Design review of a minibinder against flavin reductase

The target is a flavin reductase from Chloroflexota, possibly one domain of it: MIMPDTPSERPFDSRDFRNALGRFATGVTIVTTEYDGETRGMTCNGFMSVSLEPPLIVISVAHTATIHDMLAEGRYYGVSILSSAQEHLSNHFAGRPIDDLDDPFIRINDVPLIKDCAVYLIAKVVDAHPAGDHTLFIGEVEYLQYSDDDTPLLFYAGKYAGLAKE

The starting design is an 89-residue minibinder: SEEEEELRELLREGAEIFLDFAKRYKDKKSRAALVREGVDNVFAFAEFRSGGQGFGTTMLEAYEKMQKYLKENPNASPEEIAEFLKSLV

The two are predicted to dock like this:
Amino acid sequence: MIMPDTPSERPFDSRDFRNALGRFATGVTIVTTEYDGETRGMTCNGFMSVSLEPPLIVISVAHTATIHDMLAEGRYYGVSILSSAQEHLSNHFAGRPIDDLDDPFIRINDVPLIKDCAVYLIAKVVDAHPAGDHTLFIGEVEYLQYSDDDTPLLFYAGKYAGLAKE
Amino acid sequence: SEEEEELRELLREGAEIFLDFAKRYKDKKSRAALVREGVDNVFAFAEFRSGGQGFGTTMLEAYEKMQKYLKENPNASPEEIAEFLKSLV
């Protein structure tokens, strides 16, 4: 690529950026919260561990997402990591709602989470850091539960995937 | 641009998702909840189809136009909302 005369123009467009990042396989989470009597969930693969001491995680939430305005420093969010059997819940919370879905939520310490997941985290927001068209909600984990007898739902190159079958 | 065309096509598809949602839930949700959730579904869908990263400033501008429209048109029908979604980009 020929570099532009000014450093402000990038040698890639946003489609290139998204396609490149899609090559980094992730799990799939549902991020959940309750605020002002309203419970919401959002499918999210913008999740990462941040720190061991204190135990911090981060979620990257678009300013356009409903859950964005429900989170602030001092508020809680839940993270439920989906198994290979839960692709339908990923679609549901990604704007493709399922007809007549039974209530998918459970609550632990009054924080909503998604029923039947192998991994749960509950985090208190300690920093809401603006980052372009997203906000990074850094949360200190106050609760976790996990099982190692499940297989994850993966996301790769814009598609669901799974671990190699045995 | 190709990015704008991609988002435009997704918002047109999203308008159909919105209309279907509105039909299915009109007797199960308040009008305010139906509109808010239905529009949120469209933008969540576009973000999902982008591979999870969204469409940056283009998407933010479309979202802001949509929110302004809803504020200025509190009685817009689902059909009017769907048509406006198609026009955002």

Every structure and binding outcome here is a computational prediction, not a measurement.

Leu60→Ile, in the binder's third helix, probably makes no difference to binding. Leucine only grazes target His63 and Thr64, while isoleucine rests against target Asp133. The two similar side chains seem to trade one minor contact for another, and the starting design remains the template.

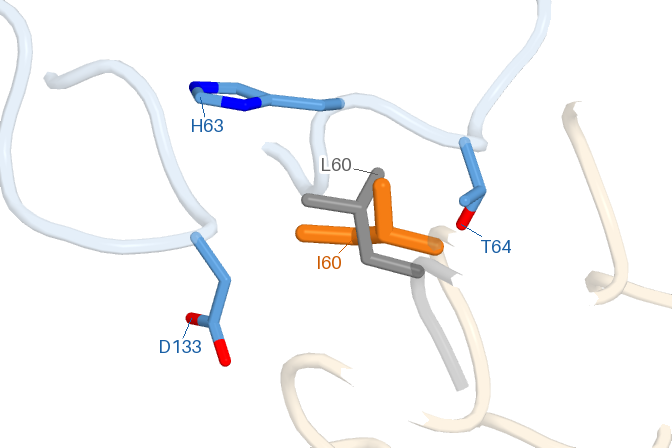
Leu60→Ile near target His63, Thr64 and Asp133, with the old side chain gray, the new one orange and target residues blue. Dashes in these pictures mark polar contacts in a single prediction; a bond that most other predictions lack is treated as absent in the text.

Gln53→Leu, in the binder loop after the second helix, produces tighter predicted binding than the template. Glutamine lies against target Arg18 and Leu21, and leucine against Phe17 and Arg18. A nonpolar side chain plausibly suits the aromatic ring and the arginine's hydrocarbon stem better than an amide does. Leu53 joins the template.

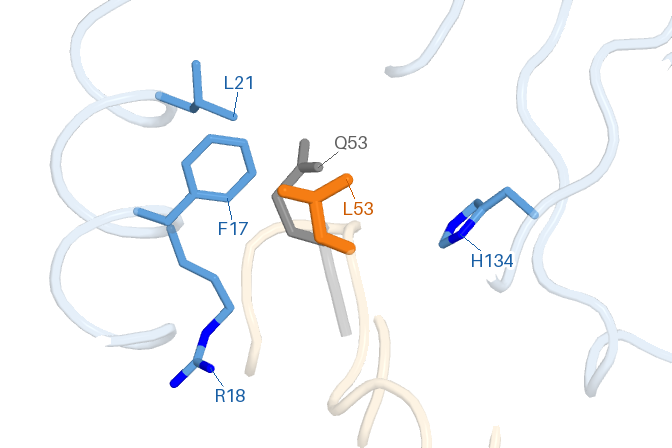
Gln53→Leu with target Phe17, Arg18 and Leu21.

With Tyr63→Lys, in the third helix, predicted binding worsens. Both residues lean on target Thr64, and lysine adds a hydrogen bond to its backbone. Neither that bond nor new contacts elsewhere compensate, perhaps because a rigid ring offers a better packing surface than a flexible chain. Tyr63 stays.

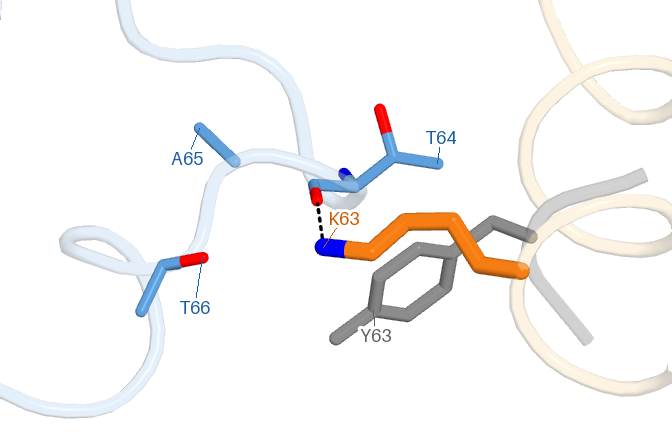
Tyr63→Lys with target Thr64, Ala65 and Thr66.

Phe48→Arg, in the second helix, probably leaves binding unchanged. Arginine keeps the phenylalanine's packing against target Ala94, Phe155 and Tyr160 and adds hydrogen bonds to Asn45 and Tyr160. The cost of partly burying a charge may cancel their benefit. The template keeps Phe48.

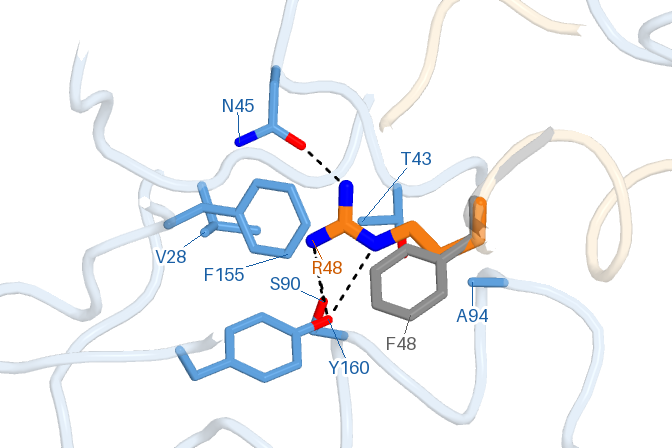
Phe48→Arg with target Asn45, Ala94, Phe155 and Tyr160.

Met59→Tyr, in the third helix, gives looser modelled binding than the template and is dropped. Either side chain merely brushes target Thr64. Elsewhere, binder Gly52 gains a backbone hydrogen bond to target His134, but binder Phe21 leaves target Pro97 and binder Asp40 loses a salt bridge to target Arg40. The bulkier ring may shift how the binder sits.

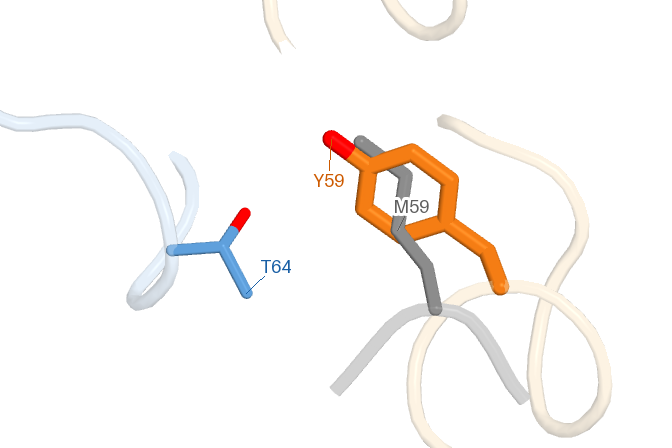
Met59→Tyr with target Thr64.

When Asn41→Ser and Phe45→Met are made together in the second helix, predicted binding worsens greatly. In the template, Asn41 sits against target Gly95 and Pro97, and Phe45 against target Arg96. The variant cannot be placed reliably on the target. Lost packing along that target loop is a possible cause, though neither mutation can be blamed separately. Both are discarded.

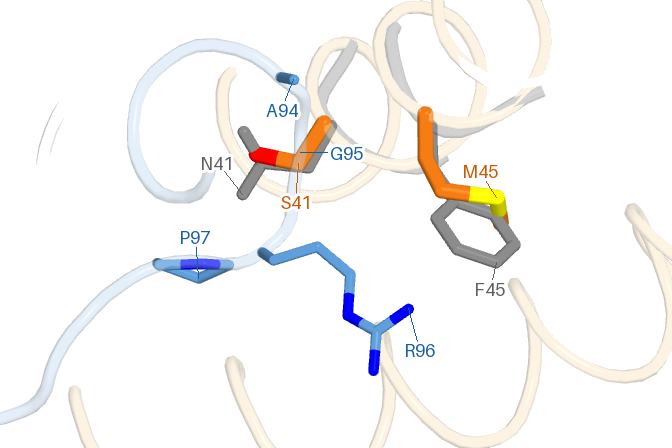
Asn41→Ser and Phe45→Met with target Ala94, Gly95, Arg96 and Pro97.

Phe48→Ser probably impairs binding severely. Where the ring meets target Ala94, Phe155 and Tyr160, serine scarcely reaches Ala94, and binder Phe55 also loses contact with target Arg18. Since arginine is tolerated here, the site seems to need a side chain large enough to span it, aromatic or otherwise. Phe48 is retained.

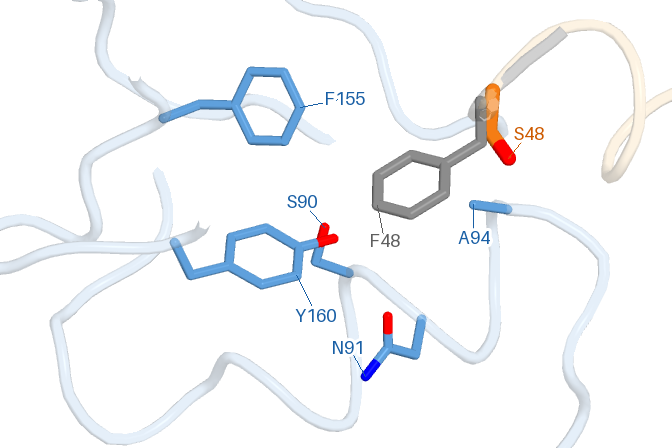
Phe48→Ser with target Ala94, Phe155 and Tyr160.

Compared with the template, Glu3→Asp in the first helix produces tighter computed binding. Aspartate preserves the hydrogen bond to target Ser14 and adds a salt bridge to target Arg18. The shorter side chain apparently holds its negative charge where it can serve both partners. Asp3 is carried forward.

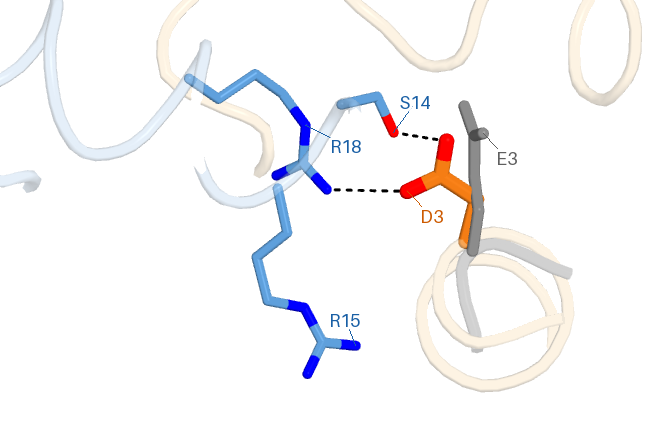
Glu3→Asp with target Ser14, Arg15 and Arg18.

For Glu6→Asp, one helical turn along, predicted binding holds. Either acid forms salt bridges with target Arg15 and Arg18, whose flexible side chains may absorb the difference in reach. Contacts come and go elsewhere without net benefit, so Glu6 stays.

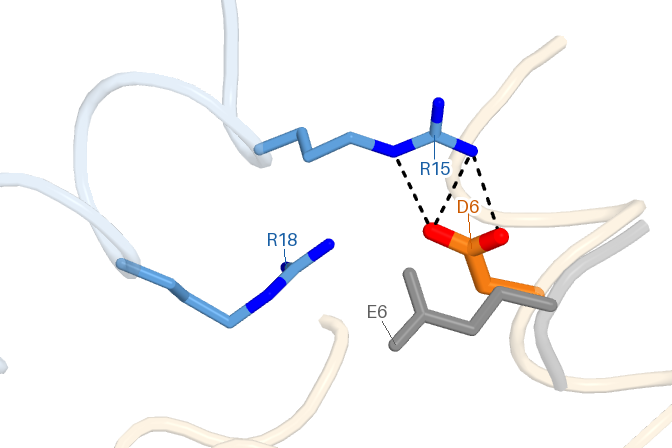
Glu6→Asp with target Arg15 and Arg18.

Gly56→Tyr, in the binder loop, probably weakens binding greatly and is not kept. Glycine makes only glancing contact with target Asp133, and the tyrosine variant has no dependable bound arrangement to inspect. There may be too little room for a ring, or the loop may need glycine's backbone freedom.

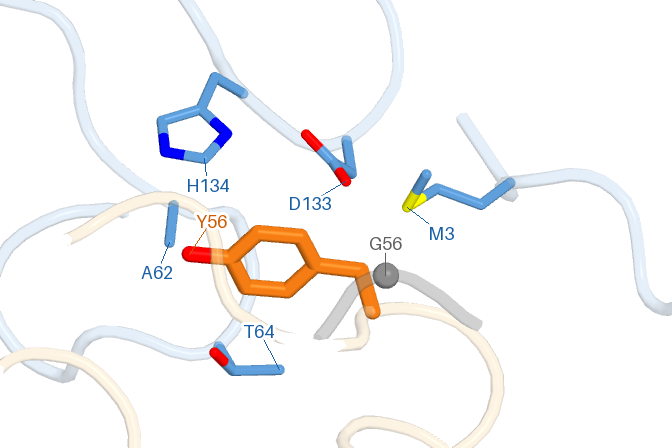
Gly56→Tyr with target Thr64, Asp133 and His134.

Gly52→Phe, in the same loop, yields tighter predicted binding than the template. Glycine hardly meets target Asn45 and His134, whereas phenylalanine settles against target Thr43, Cys44, Asn45 and Phe155. The ring appears to fill vacant space beside the patch that binder Phe48 covers. Phe52 enters the template.

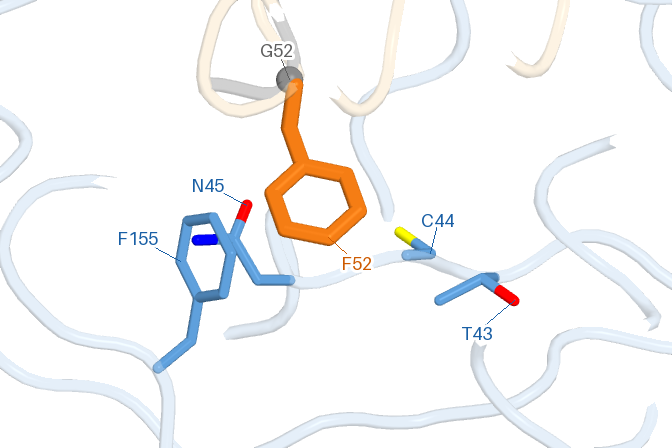
Gly52→Phe with target Thr43, Cys44, Asn45 and Phe155.

With Ala33→Lys, in the second helix, binding is expected to hold. Neither residue makes lasting contact with the target, so the added charge presumably faces solvent. The template keeps Ala33.

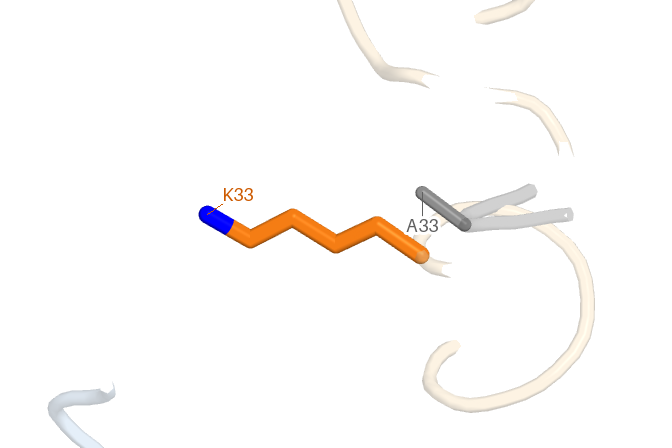
Ala33→Lys, with no target residue close enough to draw.

Met59→Glu probably impairs binding severely. Glutamate, like methionine, only skims target Thr64, while binder Phe52 loses its contact with target Cys44. These small changes do not explain so large a loss. As tyrosine also fares worse, methionine may help support the binder's own shape, and it stays.

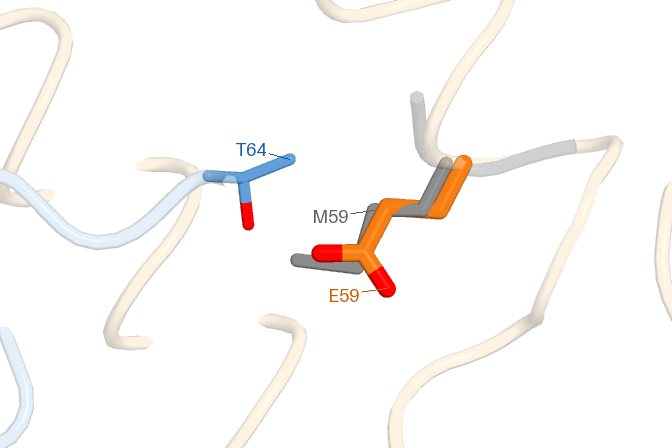
Met59→Glu with target Thr64.

Gly51→Ser, in the binder loop, produces far looser modelled binding than the template. Both residues lightly touch target Asn45 and Phe155, and serine also brushes Gly158. Binder Glu47 gains a hydrogen bond to target His134, while the backbone of binder Ser50 loses one to target Arg18. That exchange explains little, and the loop may instead need a turn that favors glycine. Gly51 remains.

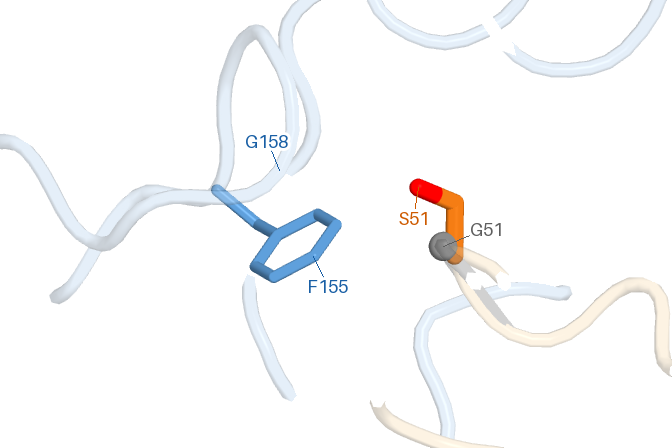
Gly51→Ser with target Phe155 and Gly158.

For Phe52→Tyr, predicted binding worsens sharply. Tyrosine still lies against target Asn45 and makes a backbone hydrogen bond to target His134, but it gives up Thr43, Cys44 and Phe155. The added hydroxyl may be too bulky or too polar for the space, displacing the ring. Contacts gained elsewhere do not rescue the variant, and Phe52 stays.

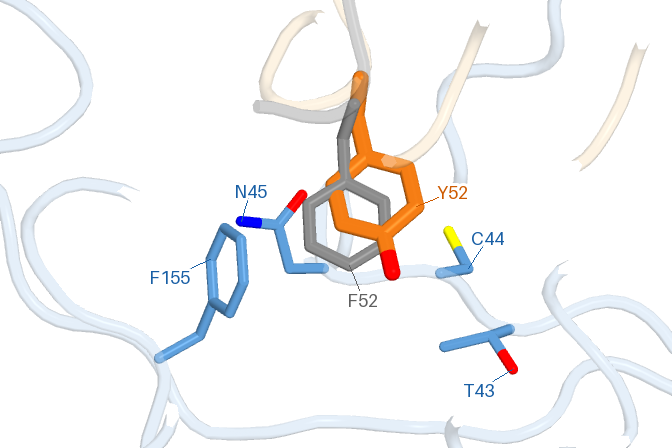
Phe52→Tyr with target Thr43, Cys44, Asn45 and Phe155.

Phe52→Asn probably impairs binding. The ring's packing gives way to hydrogen bonds, one to the backbone of target Ser60 and one from the binder backbone to target His134. Polar bonds seem a poor substitute for nonpolar filling here, although the smaller asparagine costs less than tyrosine. The template is unchanged.

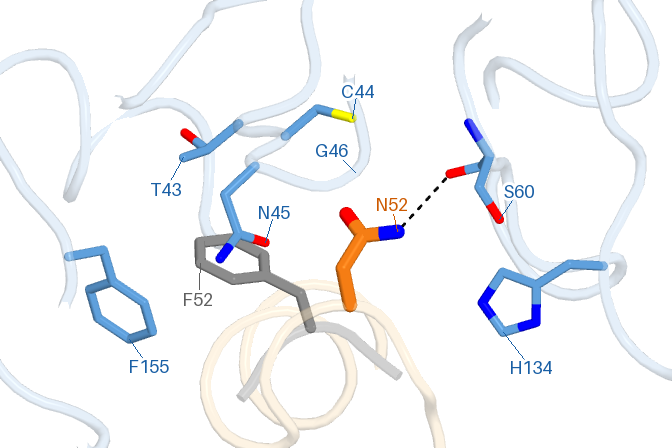
Phe52→Asn with target Asn45, Ser60, His134 and Phe155.

Ala22→Val in the first helix and Ala46→Ile in the second together produce tighter predicted binding than the template. Neither position steadily contacts the target before or after. Elsewhere, binder Arg24 gains a hydrogen bond to the backbone of target Pro97, binder Asp40 rests against target Thr66, and binder Glu47 bonds to target His134, while binder Ser50 loses its backbone bond to target Arg18. The larger nonpolar side chains may adjust the packing between the binder's helices, but neither can be credited alone. Both are kept.

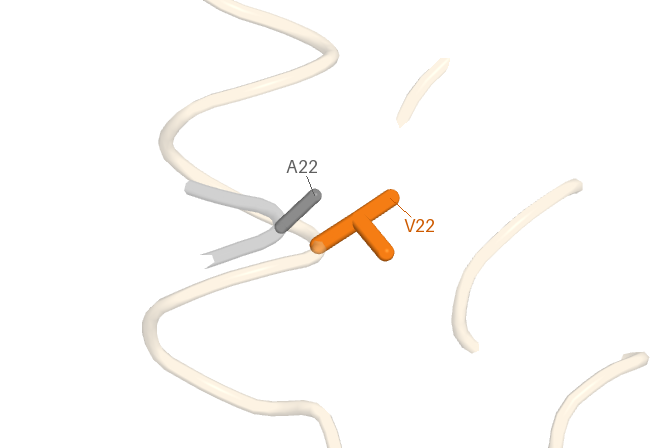
Ala22→Val, with no target residue close enough to draw.

This last variant is the best overall, with far better predicted binding than the starting design and a confidently modelled interface. It carries Glu3→Asp, Ala22→Val, Ala46→Ile, Gly52→Phe and Gln53→Leu.

Its sequence is: SEDEEELRELLREGAEIFLDFVKRYKDKKSRAALVREGVDNVFAFIEFRSGFLGFGTTMLEAYEKMQKYLKENPNASPEEIAEFLKSLV

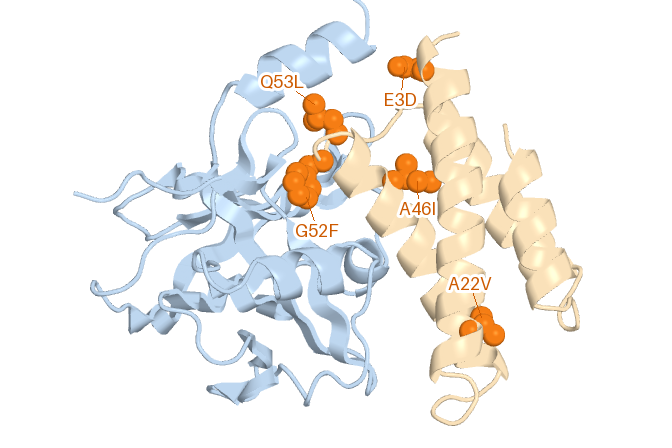
The final complex, with the target pale blue, the binder pale orange and side chains that differ from the start as orange spheres.

For this target, the predictions favor a largely nonpolar center formed by binder positions 48, 52 and 53. Position 48 needs a large side chain, phenylalanine or arginine, across target Ala94, Phe155 and Tyr160. Of the residues tried, phenylalanine does best at 52, against target Thr43, Cys44, Asn45 and Phe155, and leucine at 53, against target Phe17, Arg18 and Leu21. Beside this center, target Arg15 and Arg18 pair with binder acids, preferably aspartate at 3 and either acid at 6.

The predictions also favor keeping binder Tyr63 on target Thr64 and the binder pair Asn41 and Phe45 along target Gly95 and Arg96. Binder Met59 and the pair Val22 and Ile46 are preferred despite little or no target contact. The changes to avoid are a small residue at 48, a polar one at 52, and replacement of the loop glycines at 51 and 56. Extra hydrogen bonds are not predicted to make up for losing a well-seated ring.